# Nanobody substitutions against a cyanobacterial response regulator

The target was a response regulator from Cyanobacteriota, possibly a single domain of it.

Target sequence: MQQILIAEDEPRITAFVEKGLRKFGYDTTIANNGYEALQFAQTRPFDVILLDLGLPGKDGWFVLDEIRRLKQQALVIIVTARDGESDRAESMRRGASDYITKPFRFSDLLACIQVHLSHRV

Starting nanobody, numbered sequentially rather than by an antibody scheme: EVQLVESGGGLVQPGGSLTLSCAASGSTSGIIAMAWYRQAPGKKRELVAGITTNGIKMYMDSVKGRFTISRDNAKNSVYLQMNSLRAEDTAVYYCAALVVGPTGTLYWGQGTLVTVSS

Folding the sequences together gives this model.
């Protein structure tokens, strides 16, 4: 069962995403702040990390950098309210696999995850 | 079951342009995204560009600004406009359709070869 870390502090969004992903056969772990996200990423592998740049605790950019430094091989998909092209470009430069702005439809999030996972041979 | 037919591959000079086409047929009502992947000899298959039925587009970094993905929903077709082609773009390009399901199902075309060479 593929493992997804949901690094998001808004309970409505975490519940929405977790319910949808579990329905489609994924196992989910929720981190409500940057410290938890890094702790989970340090202790076990994930196939996907959904990272909100607005996460409390640690700076979202710091979290992204640290996840890549840990040699965590997960796809990192940024899911955030920030919609500037400079933020999108910067996250990709730092090793994000994709960038989704809030609000989003669950089907678009699912498609993004599954399209990226299928290229991992 | 979904069947995919790619076309438009060929030999092109560096700096040139090429349009790839992919048509889906069969049980297409469950498709939530279509995408192009490519595989160069000795390399892993990689996502080039994708588009969801809601119009969300995805591109790998090295093709942003050069490639444009588009979709004709009525024809269940996806197109990849490739401009400013480079030798590193040489690969077999595969069309894929993502069908909704518990783990998702990707259906693959047979591939079309793009060669960028002088």

All structures and changes in binding described here were predicted by computation, and none was measured.

## Round 1: L98Y

L98Y, in the binder's CDR3, sent computed binding far down from that of the starting design, which served as the first template. Leu98 had rested against Ala111 and Gln114 on a target helix. The tyrosine variant could not be placed reliably, so its contacts were unknown, although the ring may have been too bulky for the site. The template kept Leu98.

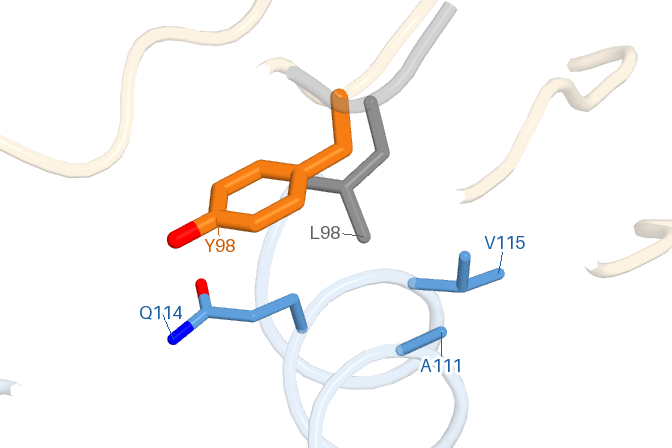
L98Y, with the old side chain in gray, the new one in orange and target residues Ala111, Gln114 and Val115 in blue. Dashes in these pictures mark polar contacts in a single prediction; some don't hold up in repeat predictions, and the text doesn't count them.

## Round 2: I56Y

Computed binding went up with I56Y in CDR2. Ile56 had touched only the target's Asp108. Tyrosine kept that contact and reached a target strand, packing against Ile100 and forming hydrogen bonds with Asp98 and the backbone of Tyr99. The larger side chain probably helped by spanning helix and strand, though this round could not separate packing from hydrogen bonding. The variant became the template.

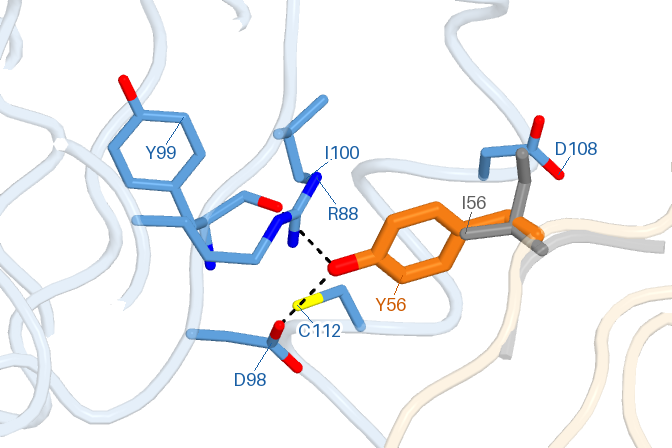
I56Y among target residues Arg88, Asp98, Tyr99, Ile100, Asp108 and Cys112.

## Round 3: L98V

Shortening a CDR3 side chain with L98V left computed binding about where it was. In this template Leu98 contacted the target's Ala111, Gln114 and Val115, whereas valine reached only Gln114. Elsewhere, binder Ile32 picked up target Leu110, and binder Tyr56 lost target Ile100. A smaller aliphatic residue seemed acceptable here but offered no advantage, and Leu98 stayed.

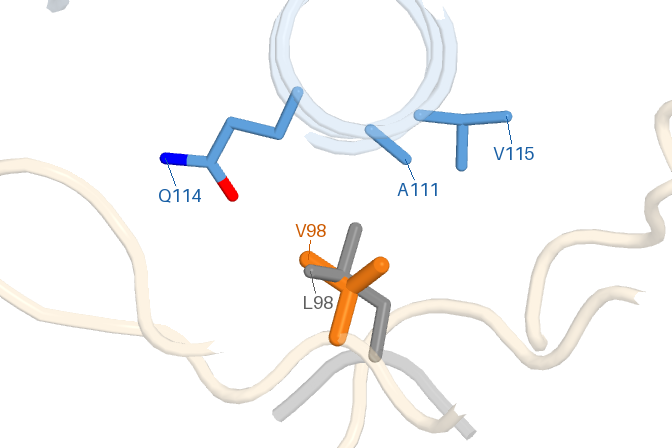
L98V beside target residues Ala111, Gln114 and Val115.

## Round 4: T52K

With T52K in CDR2, computed binding dropped steeply. Thr52 had sat against the target's Asp108 and formed a hydrogen bond with it, and the lysine variant gave no dependable model of the complex. Lysine can pair with aspartate, but its long chain probably could not fit where a short hydroxyl-bearing residue already reached the acid. The substitution was set aside.

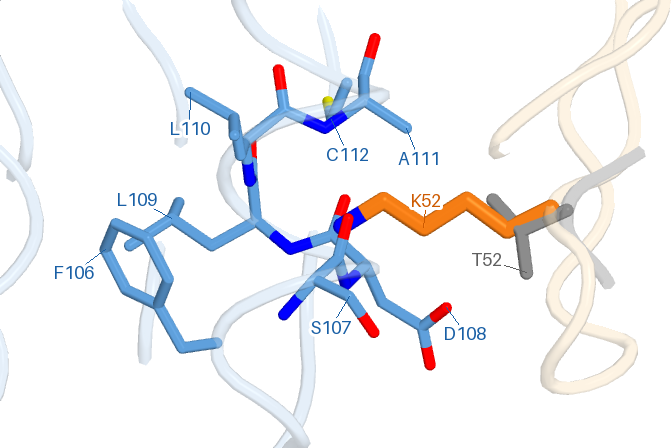
T52K laid onto the earlier design's pose, with target residues Phe106 through Cys112, including Asp108.

## Round 5: L106Y

The CDR3 substitution L106Y lowered computed binding. Leu106 had leaned on the target's Ser118, and tyrosine preserved that contact while adding a hydrogen bond to the backbone of target Gln114. These contacts did not explain the decline, but they showed that an extra modelled hydrogen bond need not improve a design. The template retained Leu106.

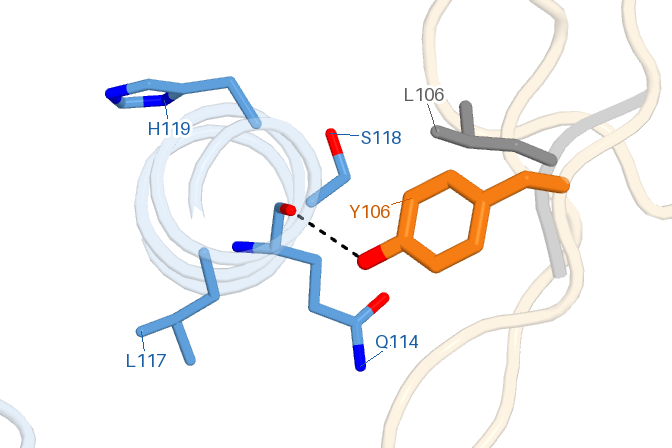
L106Y near target residues Gln114, Leu117, Ser118 and His119.

## Round 6: N54P

Computed binding went down sharply when N54P was introduced into CDR2. Asn54 had lain against the target's Arg105 and Asp108, with hydrogen bonds to Ser107 and Asp108. No trustworthy arrangement emerged for the variant. Proline has no polar side chain or backbone NH and restricts the backbone, so it may have both removed those bonds and distorted the loop. Asn54 was kept.

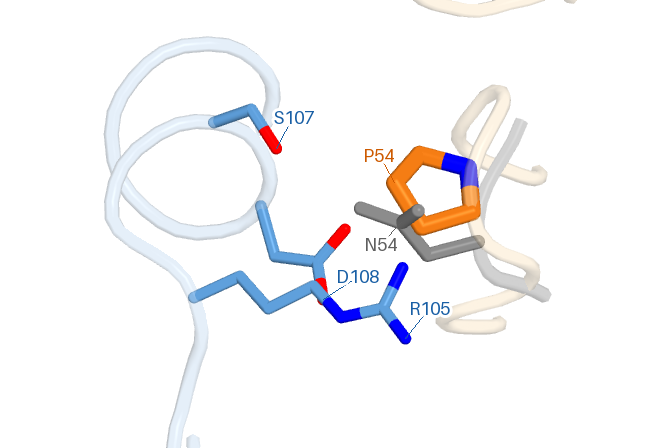
N54P with target residues Arg105, Ser107 and Asp108.

## Round 7: P102L

P102L, in CDR3, brought computed binding down. The backbone of Pro102 had formed hydrogen bonds with the target's Tyr26 and Gln114, while leucine only grazed target Lys23, Phe24 and Gly25. A new hydrogen bond between binder Asn54 and target Arg105 evidently did not compensate. The rigid proline ring may have been holding the loop backbone in position for its bonds. The template was unchanged.

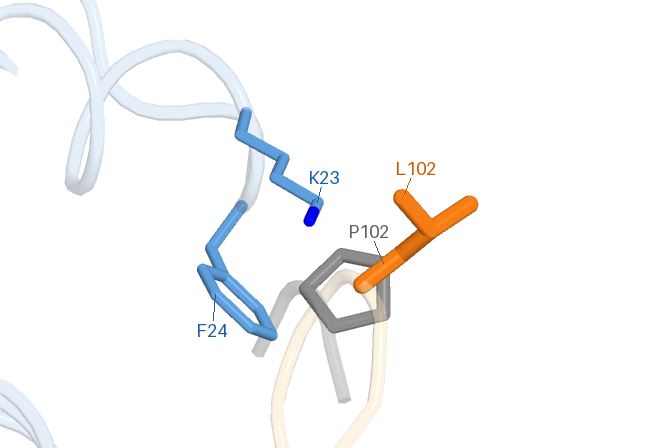
P102L alongside target residues Lys23 and Phe24.

## Round 8: P102M

At the same CDR3 position, P102M also reduced computed binding. Methionine made no lasting contact with the target, and the backbone hydrogen bonds to target Tyr26 and Gln114 disappeared, as did a salt bridge between binder Lys64 and target Glu85. Both replacements had lost the same backbone bonds, which suggested that loop shape mattered more here than hydrophobic bulk. Pro102 remained.

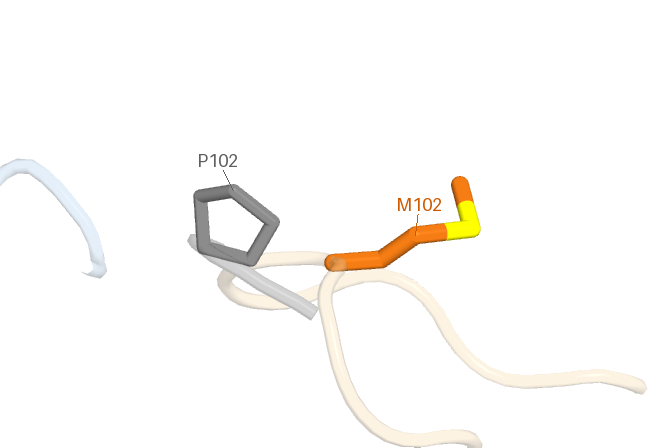
P102M, with the old binder laid onto the new pose and no target residue near enough to draw.

## Round 9: I32T

Computed binding held about steady with I32T in CDR1. Ile32 had touched the target's Ala111, and the smaller, more polar threonine had no persistent partner. Since giving up that contact had little effect, it was probably a minor part of the interface. The substitution was not carried forward.

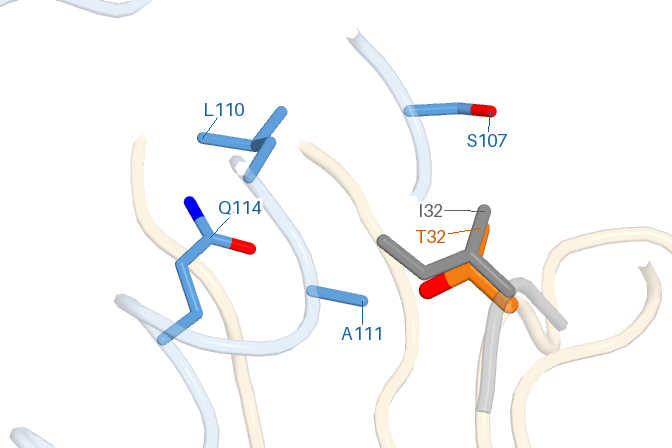
I32T with target residues Ser107, Leu110, Ala111 and Gln114.

## Round 10: N54K

N54K in CDR2 took computed binding down. Lysine still lay against the target's Arg105, but it lost asparagine's packing with Asp108 and the hydrogen bonds to Ser107 and Asp108. The backbone of binder Arg45 gained a hydrogen bond to target His119. The compact amide seemed better matched to this polar patch than a long positive chain next to an arginine, and Asn54 stayed.

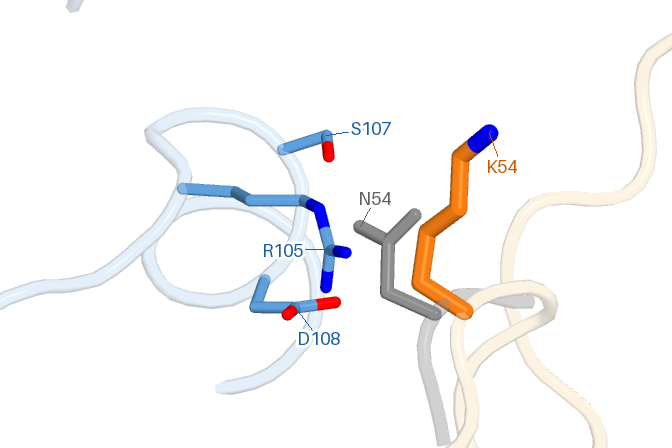
N54K beside target residues Arg105, Ser107 and Asp108.

## Round 11: Y56R

Computed binding fell after the CDR2 substitution Y56R. Like tyrosine, arginine contacted the target's Ile100 and Asp108 and bonded to the backbone of Tyr99, and it turned the hydrogen bond with Asp98 into a salt bridge. It also placed a positive charge close to target Arg88. That repulsion, the loss of the aromatic ring, or both may have outweighed the salt bridge. The template kept Tyr56.

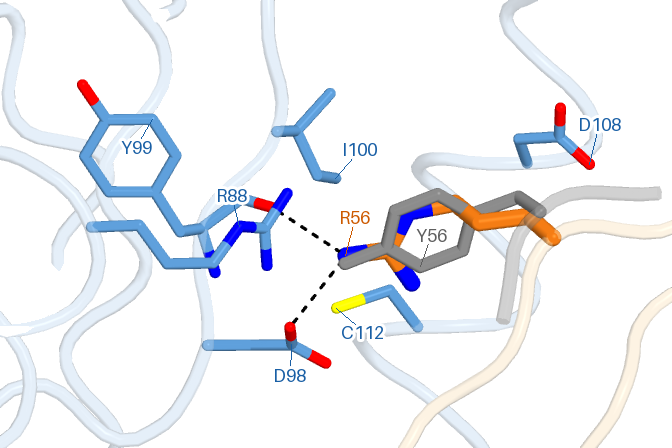
Y56R among target residues Arg88, Asp98, Tyr99, Ile100, Asp108 and Cys112.

## Round 12: Y56F

Removing the hydroxyl from the same CDR2 residue with Y56F raised computed binding. Phenylalanine gave up the hydrogen bonds to the target's Asp98 and Tyr99 but still packed against Ile100 and Asp108. This pointed to the ring as the source of the earlier gain over isoleucine. The hydroxyl's bonds may not have repaid the cost of taking it out of water. Phe56 entered the template.

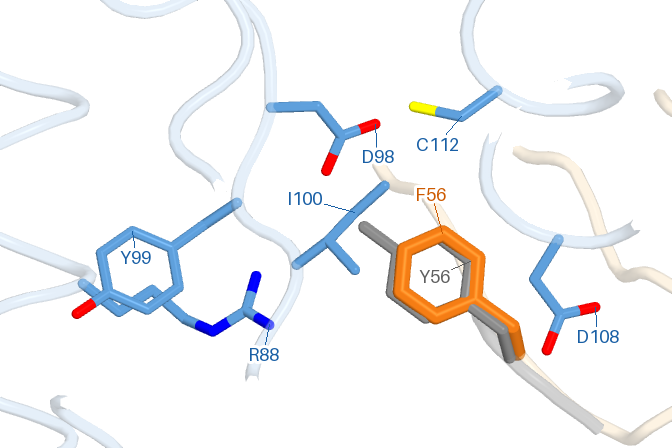
Y56F with target residues Arg88, Asp98, Tyr99, Ile100, Asp108 and Cys112.

## Round 13: M58T

With M58T in CDR2, computed binding went down. Met58 had stretched across the target's Asp98, Cys112 and Val115, whereas threonine made only a hydrogen bond to Asp98. The long nonpolar chain probably covered helix surface that the short polar one could not reach. As at binder position 56, packing appeared to be worth more than a bond to this aspartate. Met58 was retained.

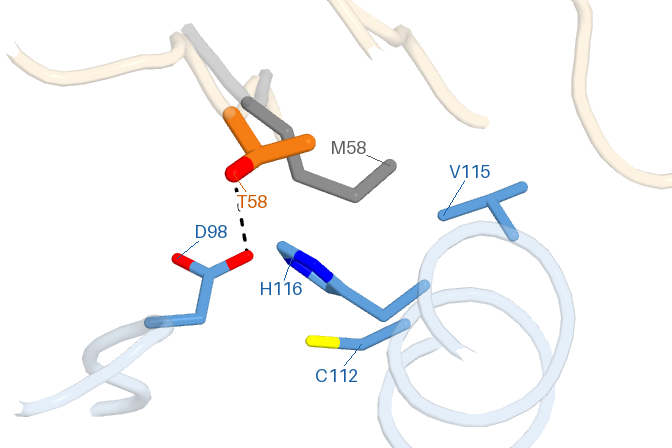
M58T near target residues Asp98, Cys112, Val115 and His116.

## Round 14: T52R

T52R in CDR2 drove computed binding far down. Thr52 had provided close packing and a hydrogen bond to the target's Asp108, and the arginine variant's placement was too uncertain to assign contacts. Both long, positive residues had now fared much worse here, consistent with a cramped site in which opposite charge could not make up for size. Thr52 stayed in the template.

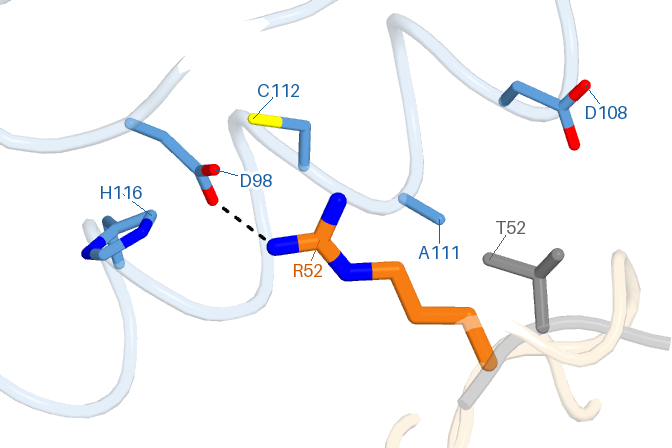
T52R with target residues Asp98, Asp108, Ala111, Cys112 and His116.

## Round 15: I32V

The CDR1 substitution I32V made no appreciable difference to computed binding. Valine, one carbon smaller, lost isoleucine's contact with the target's Ala111 and found no stable replacement. Polar threonine and nonpolar valine had behaved alike, strengthening the inference that this position contributed little. The template kept Ile32.

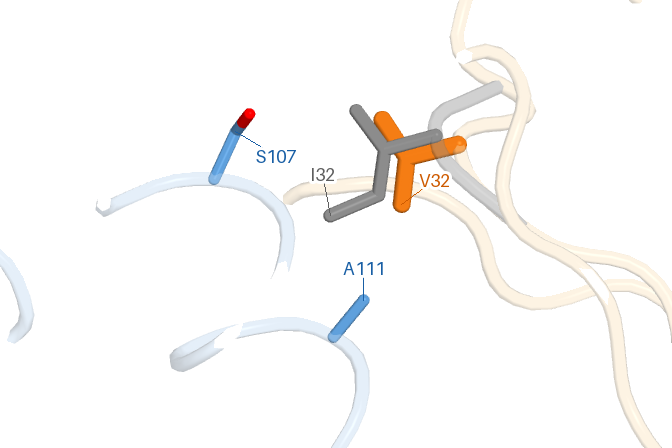
I32V beside target residues Ser107 and Ala111.

## Round 16: G101D

Computed binding was essentially unchanged by G101D in CDR3. Gly101 had only brushed the target's Phe24 and Gln114, and aspartate had just a glancing contact with Phe24. The added charge probably remained in solvent at the edge of the interface, where it neither helped nor interfered. Gly101 was left in place.

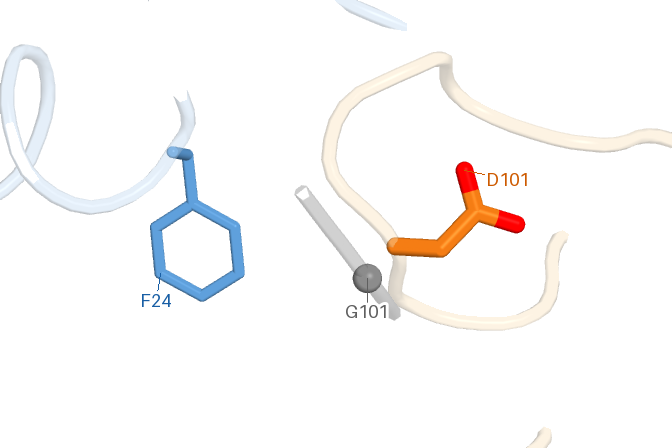
G101D with target residue Phe24.

## Round 17: G104A

Adding a methyl group to CDR3 with G104A moved computed binding up. Gly104 had made only faint contact with the target's Gln114, while alanine settled against target Phe24. Binder Ile32 and Tyr37 gained contacts with target Ser107 and Ser118, respectively, and binder Leu98 lost target Val115. The benefit may have come from nonpolar packing on the aromatic ring, a less flexible loop, or both. This variant became the template.

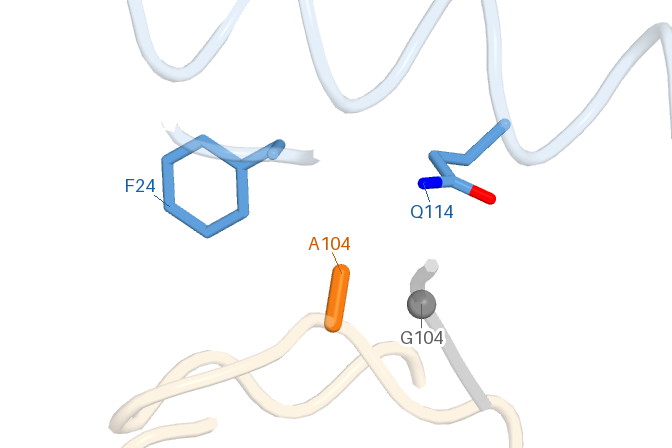
G104A near target residues Phe24 and Gln114.

## Round 18: L98Y

On the template carrying Phe56 and Ala104, L98Y in CDR3 again sent computed binding far down. Tyrosine contacted the target's Val115 in place of Ala111 and Gln114. Binder Tyr37 lost its hydrogen bond to the Val115 backbone and its contact with target Ser118, and binder Ile32 lost target Ser107.

Meanwhile, the backbone of binder Leu47 bonded to target His119, and binder Ala104 reached target Gln114. The rearrangement suggested that the bulky ring disturbed how its neighbors met the helix, which would also fit the tolerance for valine. The substitution was rejected.

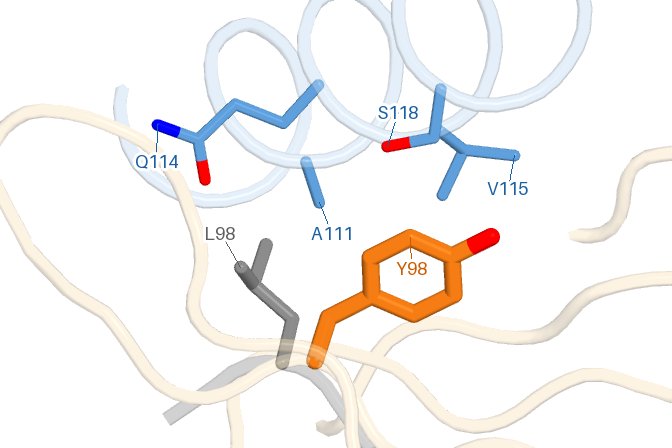
L98Y with target residues Ala111, Gln114, Val115 and Ser118.

## The design with I56F and G104A

The best design was the template from round 17, which differed from the start by I56F and G104A. Its computed binding was far above that of the starting nanobody, and its interface was predicted with confidence.

Final sequence: EVQLVESGGGLVQPGGSLTLSCAASGSTSGIIAMAWYRQAPGKKRELVAGITTNGFKMYMDSVKGRFTISRDNAKNSVYLQMNSLRAEDTAVYYCAALVVGPTATLYWGQGTLVTVSS

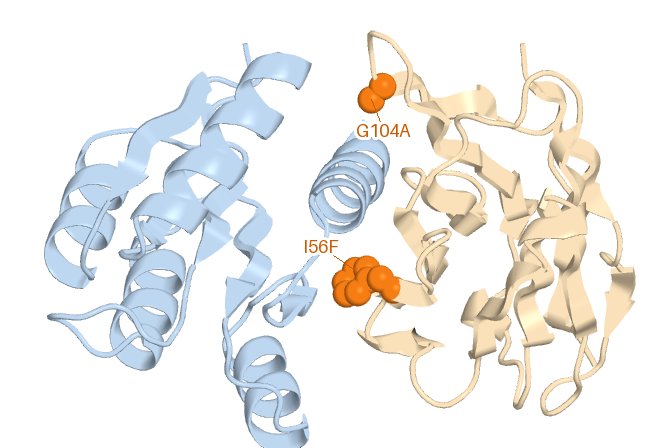
The whole final complex, with the target in pale blue, the binder in pale orange and the side chains changed by I56F and G104A as orange spheres.

## What the predictions favored for this target

The predictions favored a binder that covered the target's helical face from Ser107 to His119. At one end, the compact polar binder residues Thr52 and Asn54 formed hydrogen bonds with target Asp108, and Asn54 also bonded to Ser107. Beside them, nonpolar packing did best: an aromatic ring without a hydroxyl at binder position 56 met target Ile100, Asp108 and Cys112, and the long Met58 covered target Cys112 and Val115. Framework residues Tyr37 and Leu47 held the other end, around target Val115 and His119, although neither was varied.

In CDR3, the models preferred a modest aliphatic residue at position 98, proline at 102, alanine over glycine at 104 and leucine over tyrosine at 106. Ala104 joined binder Val100 against target Phe24. Pro102 was not among the final design's main contacts and may have served chiefly to shape the loop. Binder positions 32 and 101 tolerated the substitutions tried without benefiting from them.

The predictions weighed most heavily against long positive side chains at binder position 52, proline at 54 and tyrosine at 98. They also disfavored positive charges beside target Arg88 or Arg105, and extra polar bonds to target Asp98 were no substitute for a well-fitted nonpolar side chain.